# Changing a minibinder against a Lactococcus DUF2577 protein

A lone tryptophan sits in the N-terminal helix of the DUF2577 domain-containing protein from Lactococcus. It marks one end of a binding site that takes in the aliphatic side chains of that helix, several strands and their neighbouring loops. The binder is a helical miniprotein of 81 residues.

Target sequence: MAGEWLIKKLTEQGGKDSQYSDVLFGTVTSDSPIEVLVGNNMPLPNSLINTGRFNKSRKVEIDGSESTILERLNKGDRVALLRGHGGQSFYILDKV

Starting binder: SPREEEVRRYFNSPEKAVRVFSDALIDLVEESPGQVGLIRAFLSSFAAILATFPPEIAEKEIKEFDRSLPDSVLEFLKRLN

Backbone model:
Amino acid sequence: MAGEWLIKKLTEQGGKDSQYSDVLFGTVTSDSPIEVLVGNNMPLPNSLINTGRFNKSRKVEIDGSESTILERLNKGDRVALLRGHGGQSFYILDKV
Amino acid sequence: SPREEEVRRYFNSPEKAVRVFSDALIDLVEESPGQVGLIRAFLSSFAAILATFPPEIAEKEIKEFDRSLPDSVLEFLKRLN
């Protein structure tokens, strides 16, 4: 019965139309340190940004062997972000 | 709205939404479990995005997502309540 708890939890949140209010889009304005401008008017300093999988070495397993990958964020990249509840954290979901 | 259109354009299939959100959730729980505000925002936004697809398709993808999660991540989410 894996999945029943998560489905119930997500279903309990459904029906409320928050309209993706926590998903935002921005542009990387500095890559050392990472800074992002959301829209045209909301600059995010590095201290509020969790870069997610980016700019850190990650270990992955390929065919039984461990490998290291590094994905970078560069100035000018467009990104999707998730705004944390409480307004003190932003997570970089992906490049777009 | 332009933002809603951009979100819908980027998350243009339930398979993509599940992939992006599952990767982010695993990363958050494993690397930043103290960022509860981000994890809750993840759950609410994921639910909102999945609600834009036909329910039977969304349910299928949620089951695959839940089945793919490490047990440690599932246990963390259960304790978050």

In the starting model, binder helix 1 lies against target Y20, V23 and F25, and helix 2 meets target Y91. Helix 3 runs from target H85 to L10, while helices 4 and 5 face the target helix that carries W5. All structures and shifts in binding described here come from computation, and none has been measured. Each design is compared with the incumbent, the best design up to that point.

## Design 1: Q35Y+L43S

Q35Y+L43S probably makes no difference to predicted binding. In a binder loop, Q35 hydrogen-bonds to target N50, whereas tyrosine rests against N50 and S89, perhaps making up in surface contact for the missing bond. Position 43, in helix 3, only grazes target L10 and Q13 as either leucine or serine. The starting binder remains the incumbent.

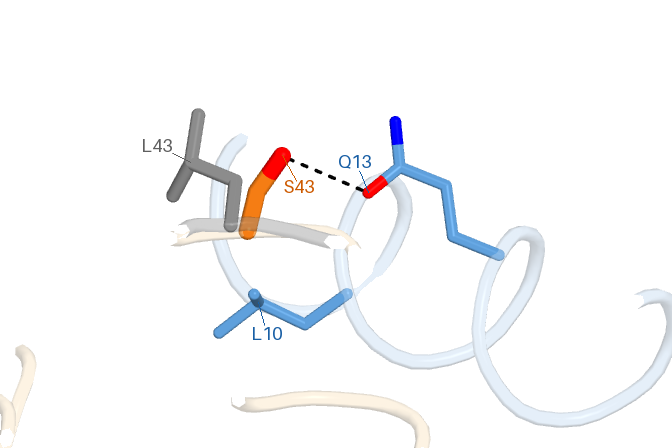
L43S beside target L10 and Q13, with the old side chain gray, the new one orange and target residues blue. Dashes in these pictures mark polar contacts in a single prediction; the text goes by what most predictions agree on, which may be fewer bonds.

## Design 2: D66V

If the binder takes on D66V, its engagement with the target is predicted to be greatly enhanced. D66, in helix 4, touches target G3 and hydrogen-bonds to its backbone. Valine gives up the bond but lies against G3, L6 and I7. Elsewhere, binder F42, L43 and L74 gain contact with target L82, L10 and G3 respectively, while binder F65 leaves L6.

A carboxylate is costly to strip of water beside leucine and isoleucine, so the likely explanation is that a compact hydrocarbon suits this face of the target helix better. D66V is carried forward.

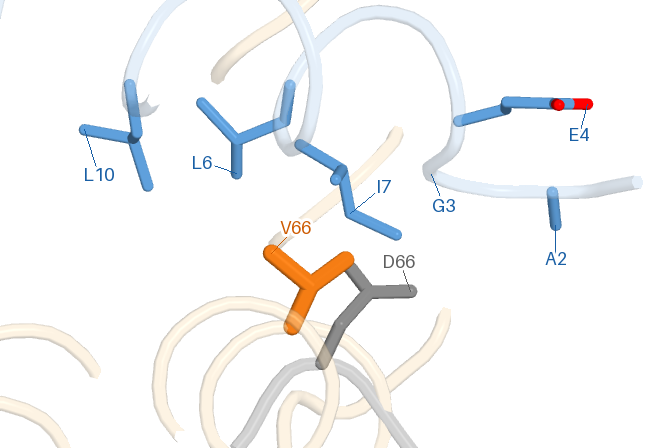
D66V with target G3, L6, I7 and L10.

## Design 3: Q35H

Versus the incumbent, the Q35H variant is predicted to be the weaker binder. The glutamine's hydrogen bond to target N50 gives way to one from histidine to target S89. Contact with N50 may be what matters, since the tyrosine tolerated in design 1 still touches that residue. Q35 stays.

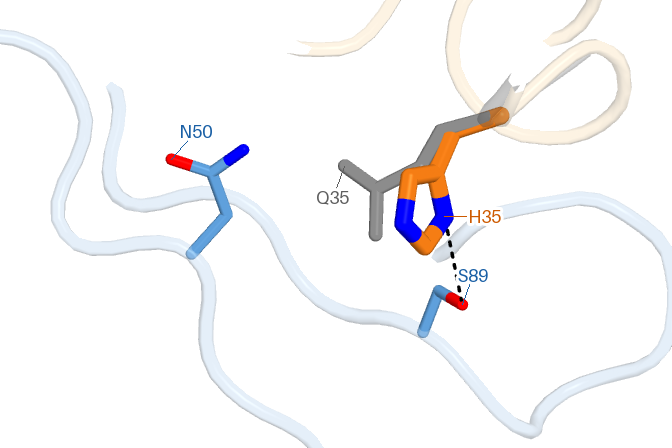
Q35H with target N50 and S89.

## Design 4: Y10H+E31N

The Y10H+E31N variant is expected to keep the incumbent's affinity. Y10, in helix 1, lies against target F25, D94 and V96 and hydrogen-bonds to D94. The smaller histidine loses F25 but retains the rest, including the bond. Position 31, in helix 2, only brushes target K56 before and after, and binder L43 slips away from target L10. The pair is not adopted.

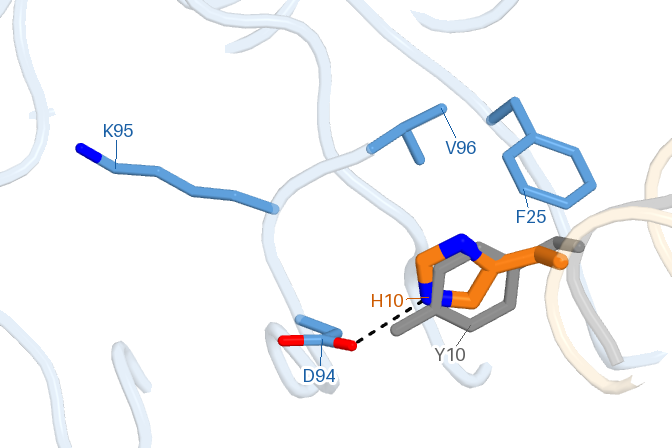
Y10H, made together with E31N, near target F25, D94 and V96.

## Design 5: Y10H

Y10H alone probably leaves modelled binding unchanged. Histidine again holds target D94 and V96 without reaching F25. Binder V20 picks up target D94 and binder A48 picks up Q19, while L43 again loses target L10. Both rings can donate a hydrogen bond to a carboxylate, which may be why they are interchangeable here. The incumbent stands.

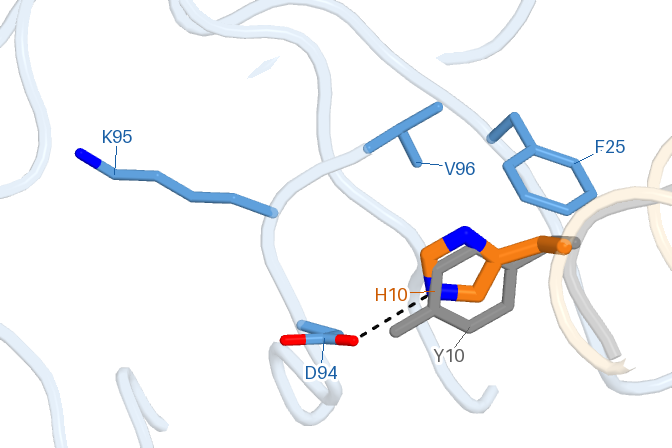
Y10H with target F25, D94, K95 and V96.

## Design 6: E31N

With E31N alone, the binder's computed engagement is likely to be preserved. Glutamate could in principle pair with target K56, but it scarcely reaches the lysine, so removing its charge plausibly costs little. Asparagine is similarly peripheral. The hydrogen bond from binder S32 to target N50 also disappears without evident penalty. The change is not kept.

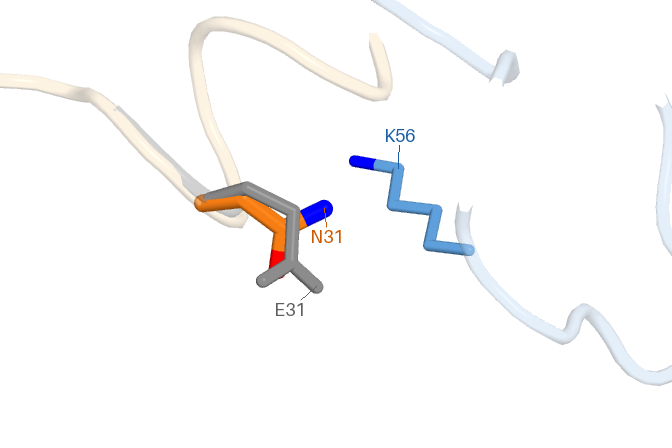
E31N beside target K56.

## Design 7: K78I

Compared with the incumbent, the K78I variant is modelled as the weaker binder. K78, in helix 5, lies against target W5. Isoleucine keeps W5 and adds target A2, while binder L74 and L77 gain target L6. Farther off, binder L38 and F42 lose target L82, and binder R3 loses its hydrogen bond to the backbone of V23. These mixed shifts do not clearly explain the result. K78 stays.

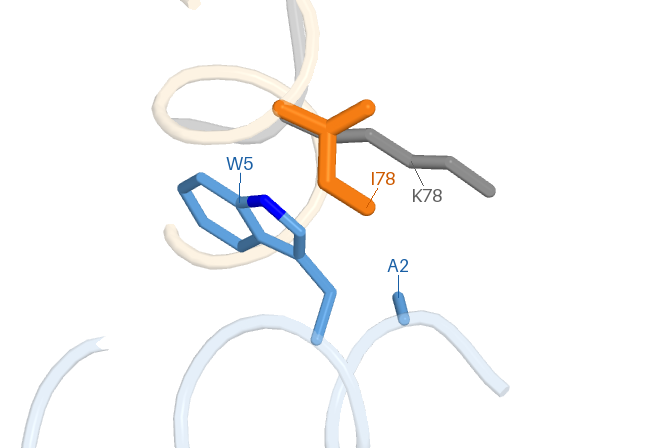
K78I with target A2 and W5.

## Design 8: E4W+V66Y

The E4W+V66Y variant is predicted to lose affinity. In helix 1, E4 touches target Y20, whereas tryptophan touches S21. In helix 4, tyrosine keeps target G3 and L6 but trades I7 for A2. Among other shifts, binder Q35 loses its bond to target N50. An aromatic ring may be too long for the spot that valine fills, but neither change is tested alone, so the blame cannot be assigned. Both are dropped.

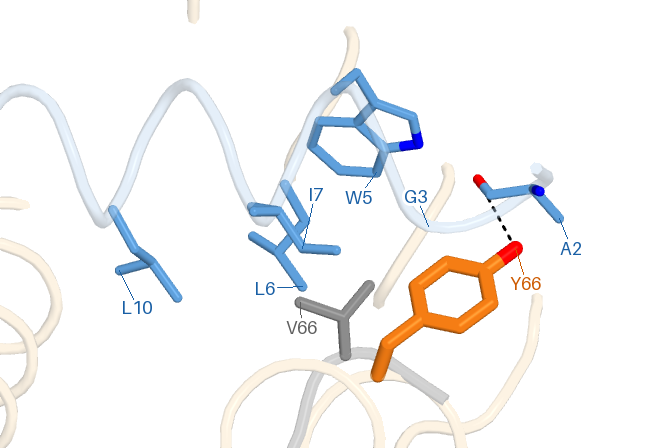
V66Y among target A2, G3, L6 and I7.

## Design 9: Y10H+F42A

Y10H+F42A probably improves predicted binding by a wide margin. Histidine here keeps all the tyrosine's partners, target F25 included. F42, in helix 3, presses against target L82, Y91 and L93, whereas alanine hardly reaches L82. Binder R40 gains contact with target H85.

Because Y10H alone is neutral against the same incumbent, the gain points to F42A, at least alongside H10. Lost contacts do not themselves explain an improvement. One inference is that the phenyl ring crowds the target's strands and that helix 3 sits more comfortably without it. Both changes join D66V in the incumbent.

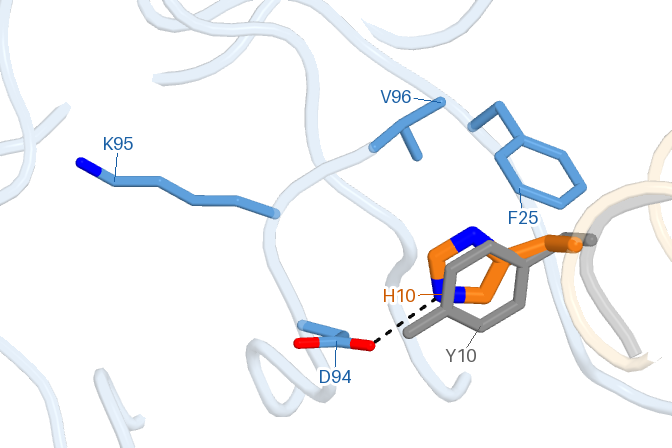
Y10H, made together with F42A, near target F25, D94 and V96.

## Design 10: E6D+A42I

If the binder takes on E6D+A42I, its modelled engagement will likely be preserved. In helix 1, the shorter aspartate keeps contact with target F25 but loses the glutamate's salt bridge to target R78. Isoleucine at 42 restores contact with target L82 without extending to Y91 or L93 as phenylalanine does. The position thus seems to have room for a medium aliphatic group, although the two changes could be offsetting each other. Neither is kept.

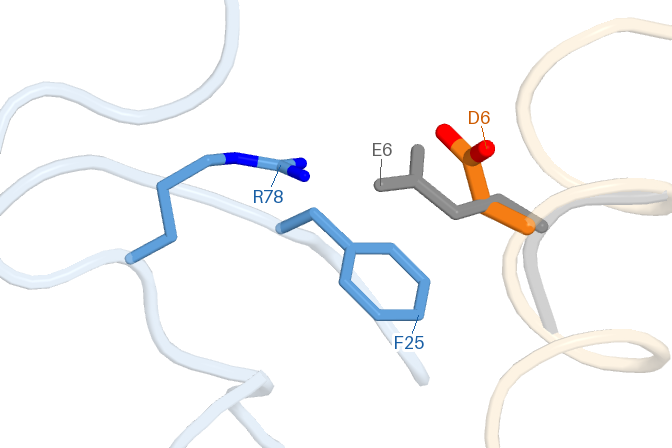
E6D with target F25 and R78.

## Design 11: L38I

Versus the incumbent, the L38I variant is predicted to be an equally good binder. Either isomer at this helix 3 position nestles among target L82, G84, S89, F90 and Y91, suggesting that nonpolar volume matters more than where the side chain branches. Among the shifts elsewhere, binder F11 gains target L93, and binder A41 loses L82 and G84. L38 stays.

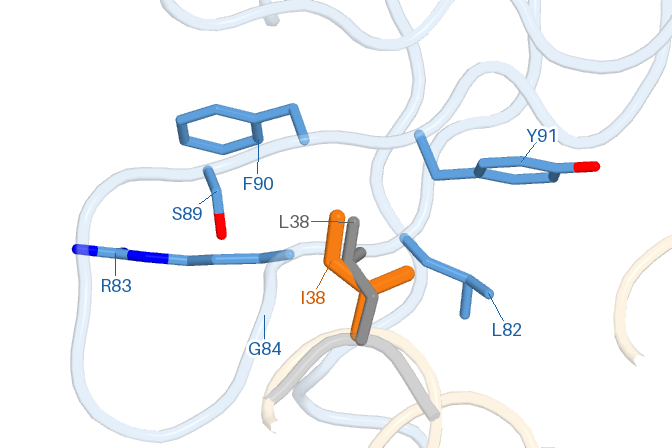
L38I among target L82, G84, S89, F90 and Y91.

## Design 12: V7T

The V7T variant is expected to match the incumbent's affinity. Threonine has nearly the shape of valine, and both meet target V23 and F25 from helix 1. Binder F11 also gains V23, and binder S45 and A48 reach target S21. The retained shape apparently makes a hydroxyl tolerable at this nonpolar patch. The incumbent is unchanged.

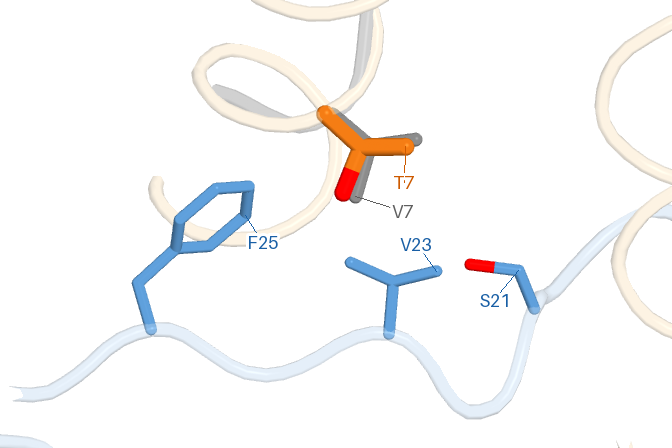
V7T with target S21, V23 and F25.

## Design 13: G37A+N81Y

G37A+N81Y probably has no net effect on computed binding. G37, in helix 3, forms a backbone-to-backbone hydrogen bond with target H85. Alanine preserves it and adds contact with G84 and H85, although binder R40 loses H85. At the binder's C terminus, N81 touches target W5 and hydrogen-bonds to K9, whereas tyrosine simply leans on K9. Gains and losses may cancel, and the pair is set aside.

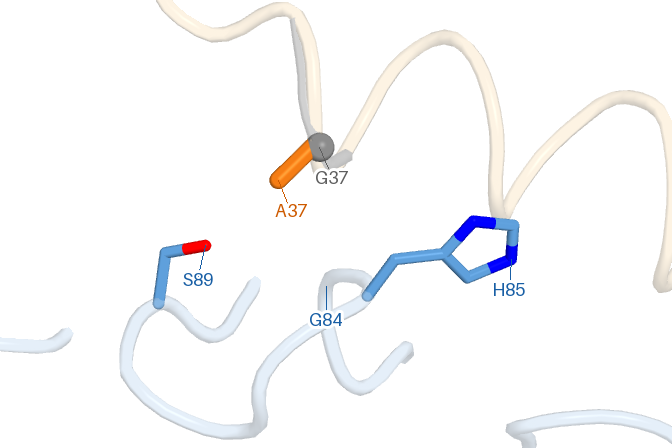
G37A with target G84, H85 and S89.

## Design 14: K78R

If the binder acquires K78R, its engagement is predicted to hold steady. Arginine lies against target W5 as lysine does, though binder N81 loses its contacts with W5 and K9. Set beside K78I, this suggests that a long, flexible cation suits the position better than a branched hydrocarbon, in keeping with the attraction of cations to indole rings. The incumbent retains lysine.

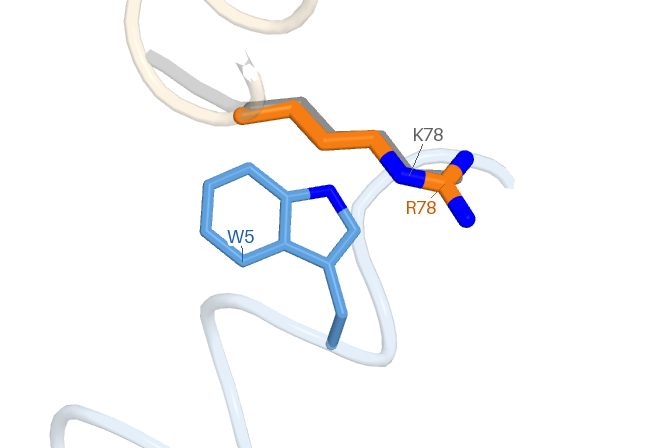
K78R beside target W5.

## Design 15: A41F+F65L

Against the incumbent, the A41F+F65L variant is computed to be the weaker binder. Phenylalanine at 41, in helix 3, meets the same target residues as alanine: D22, L82, G84 and H85. Nearby, binder G37 loses its backbone bond to H85, L38 loses target S89, and Q35 switches from target N50 to S89. In helix 4, leucine at 65 only skims target L10, which F65 contacts firmly.

Added bulk at 41 may displace helix 3, and reduced bulk at 65 may loosen the fit, but the effects cannot be separated. A new salt bridge from binder D23 to target R58 evidently does not compensate. Both changes are dropped.

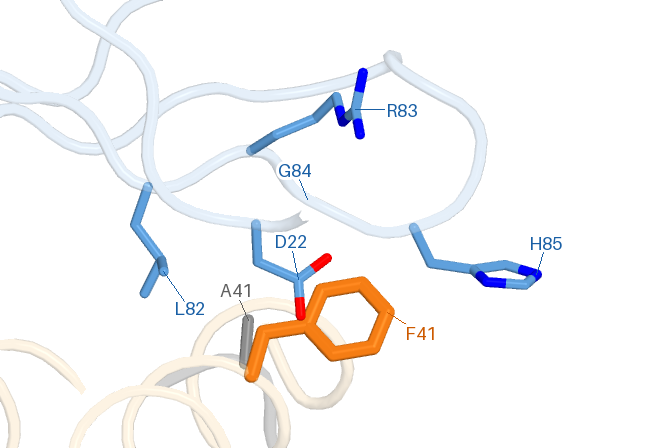
A41F among target D22, L82, G84 and H85.

## Design 16: N12P+K78R

The N12P+K78R variant is predicted to retain the incumbent's affinity. Binder position 12 lies in a loop and makes no lasting contact with the target as either asparagine or proline. Arginine at binder position 78 again takes over the contact with target W5. Neither change is adopted.

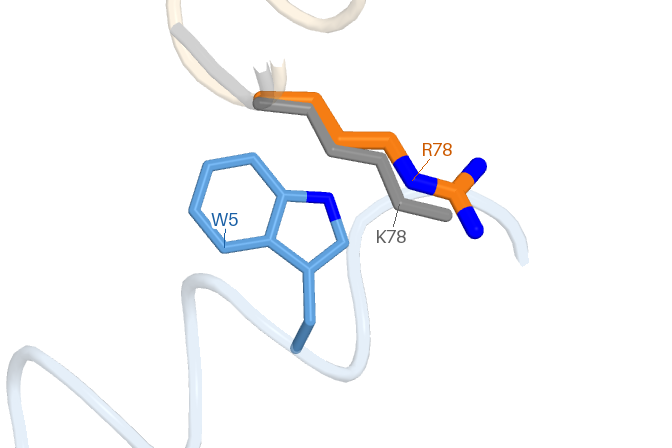
K78R, made together with N12P, beside target W5.

## The final design: Y10H+F42A+D66V

Design 9 is the best of the series and is predicted to bind far better than the starting binder, with a confidently modelled interface.

Final binder: SPREEEVRRHFNSPEKAVRVFSDALIDLVEESPGQVGLIRAALSSFAAILATFPPEIAEKEIKEFVRSLPDSVLEFLKRLN

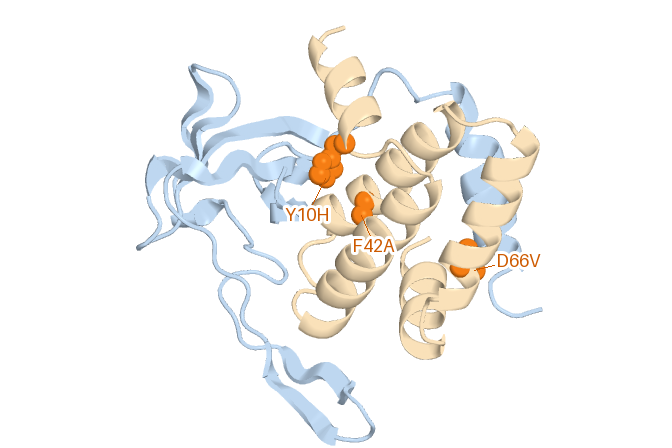
The whole final complex, with the target pale blue, the binder pale orange and the side chains of H10, A42 and V66 as orange spheres.

## What the target asks of a binder

Along the target's N-terminal helix, the predictions favor nonpolar cover for L6, I7 and L10, supplied by binder F46, I62, F65 and V66. Position 66 does much better with valine than with aspartate. Beside target W5, binder position 78 does better with lysine or arginine than with isoleucine.

Across the strands and loops, they favor leucine or isoleucine at binder position 38 and a side chain smaller than phenylalanine at 42. Valine or threonine serves at 7, and a hydrogen-bonding ring, tyrosine or histidine, at 10 opposite target D94. The best model also keeps binder D27 paired with target K56 and Y91, Q35 bonded to N50, and the backbone of G37 bonded to H85.

The predictions argue against histidine at 35 and, less surely because the evidence comes from paired changes, against large aromatics at 4, 41 and 66 or a smaller residue at 65. Overall, they favor side chains sized to the space available over those that simply touch more of the target.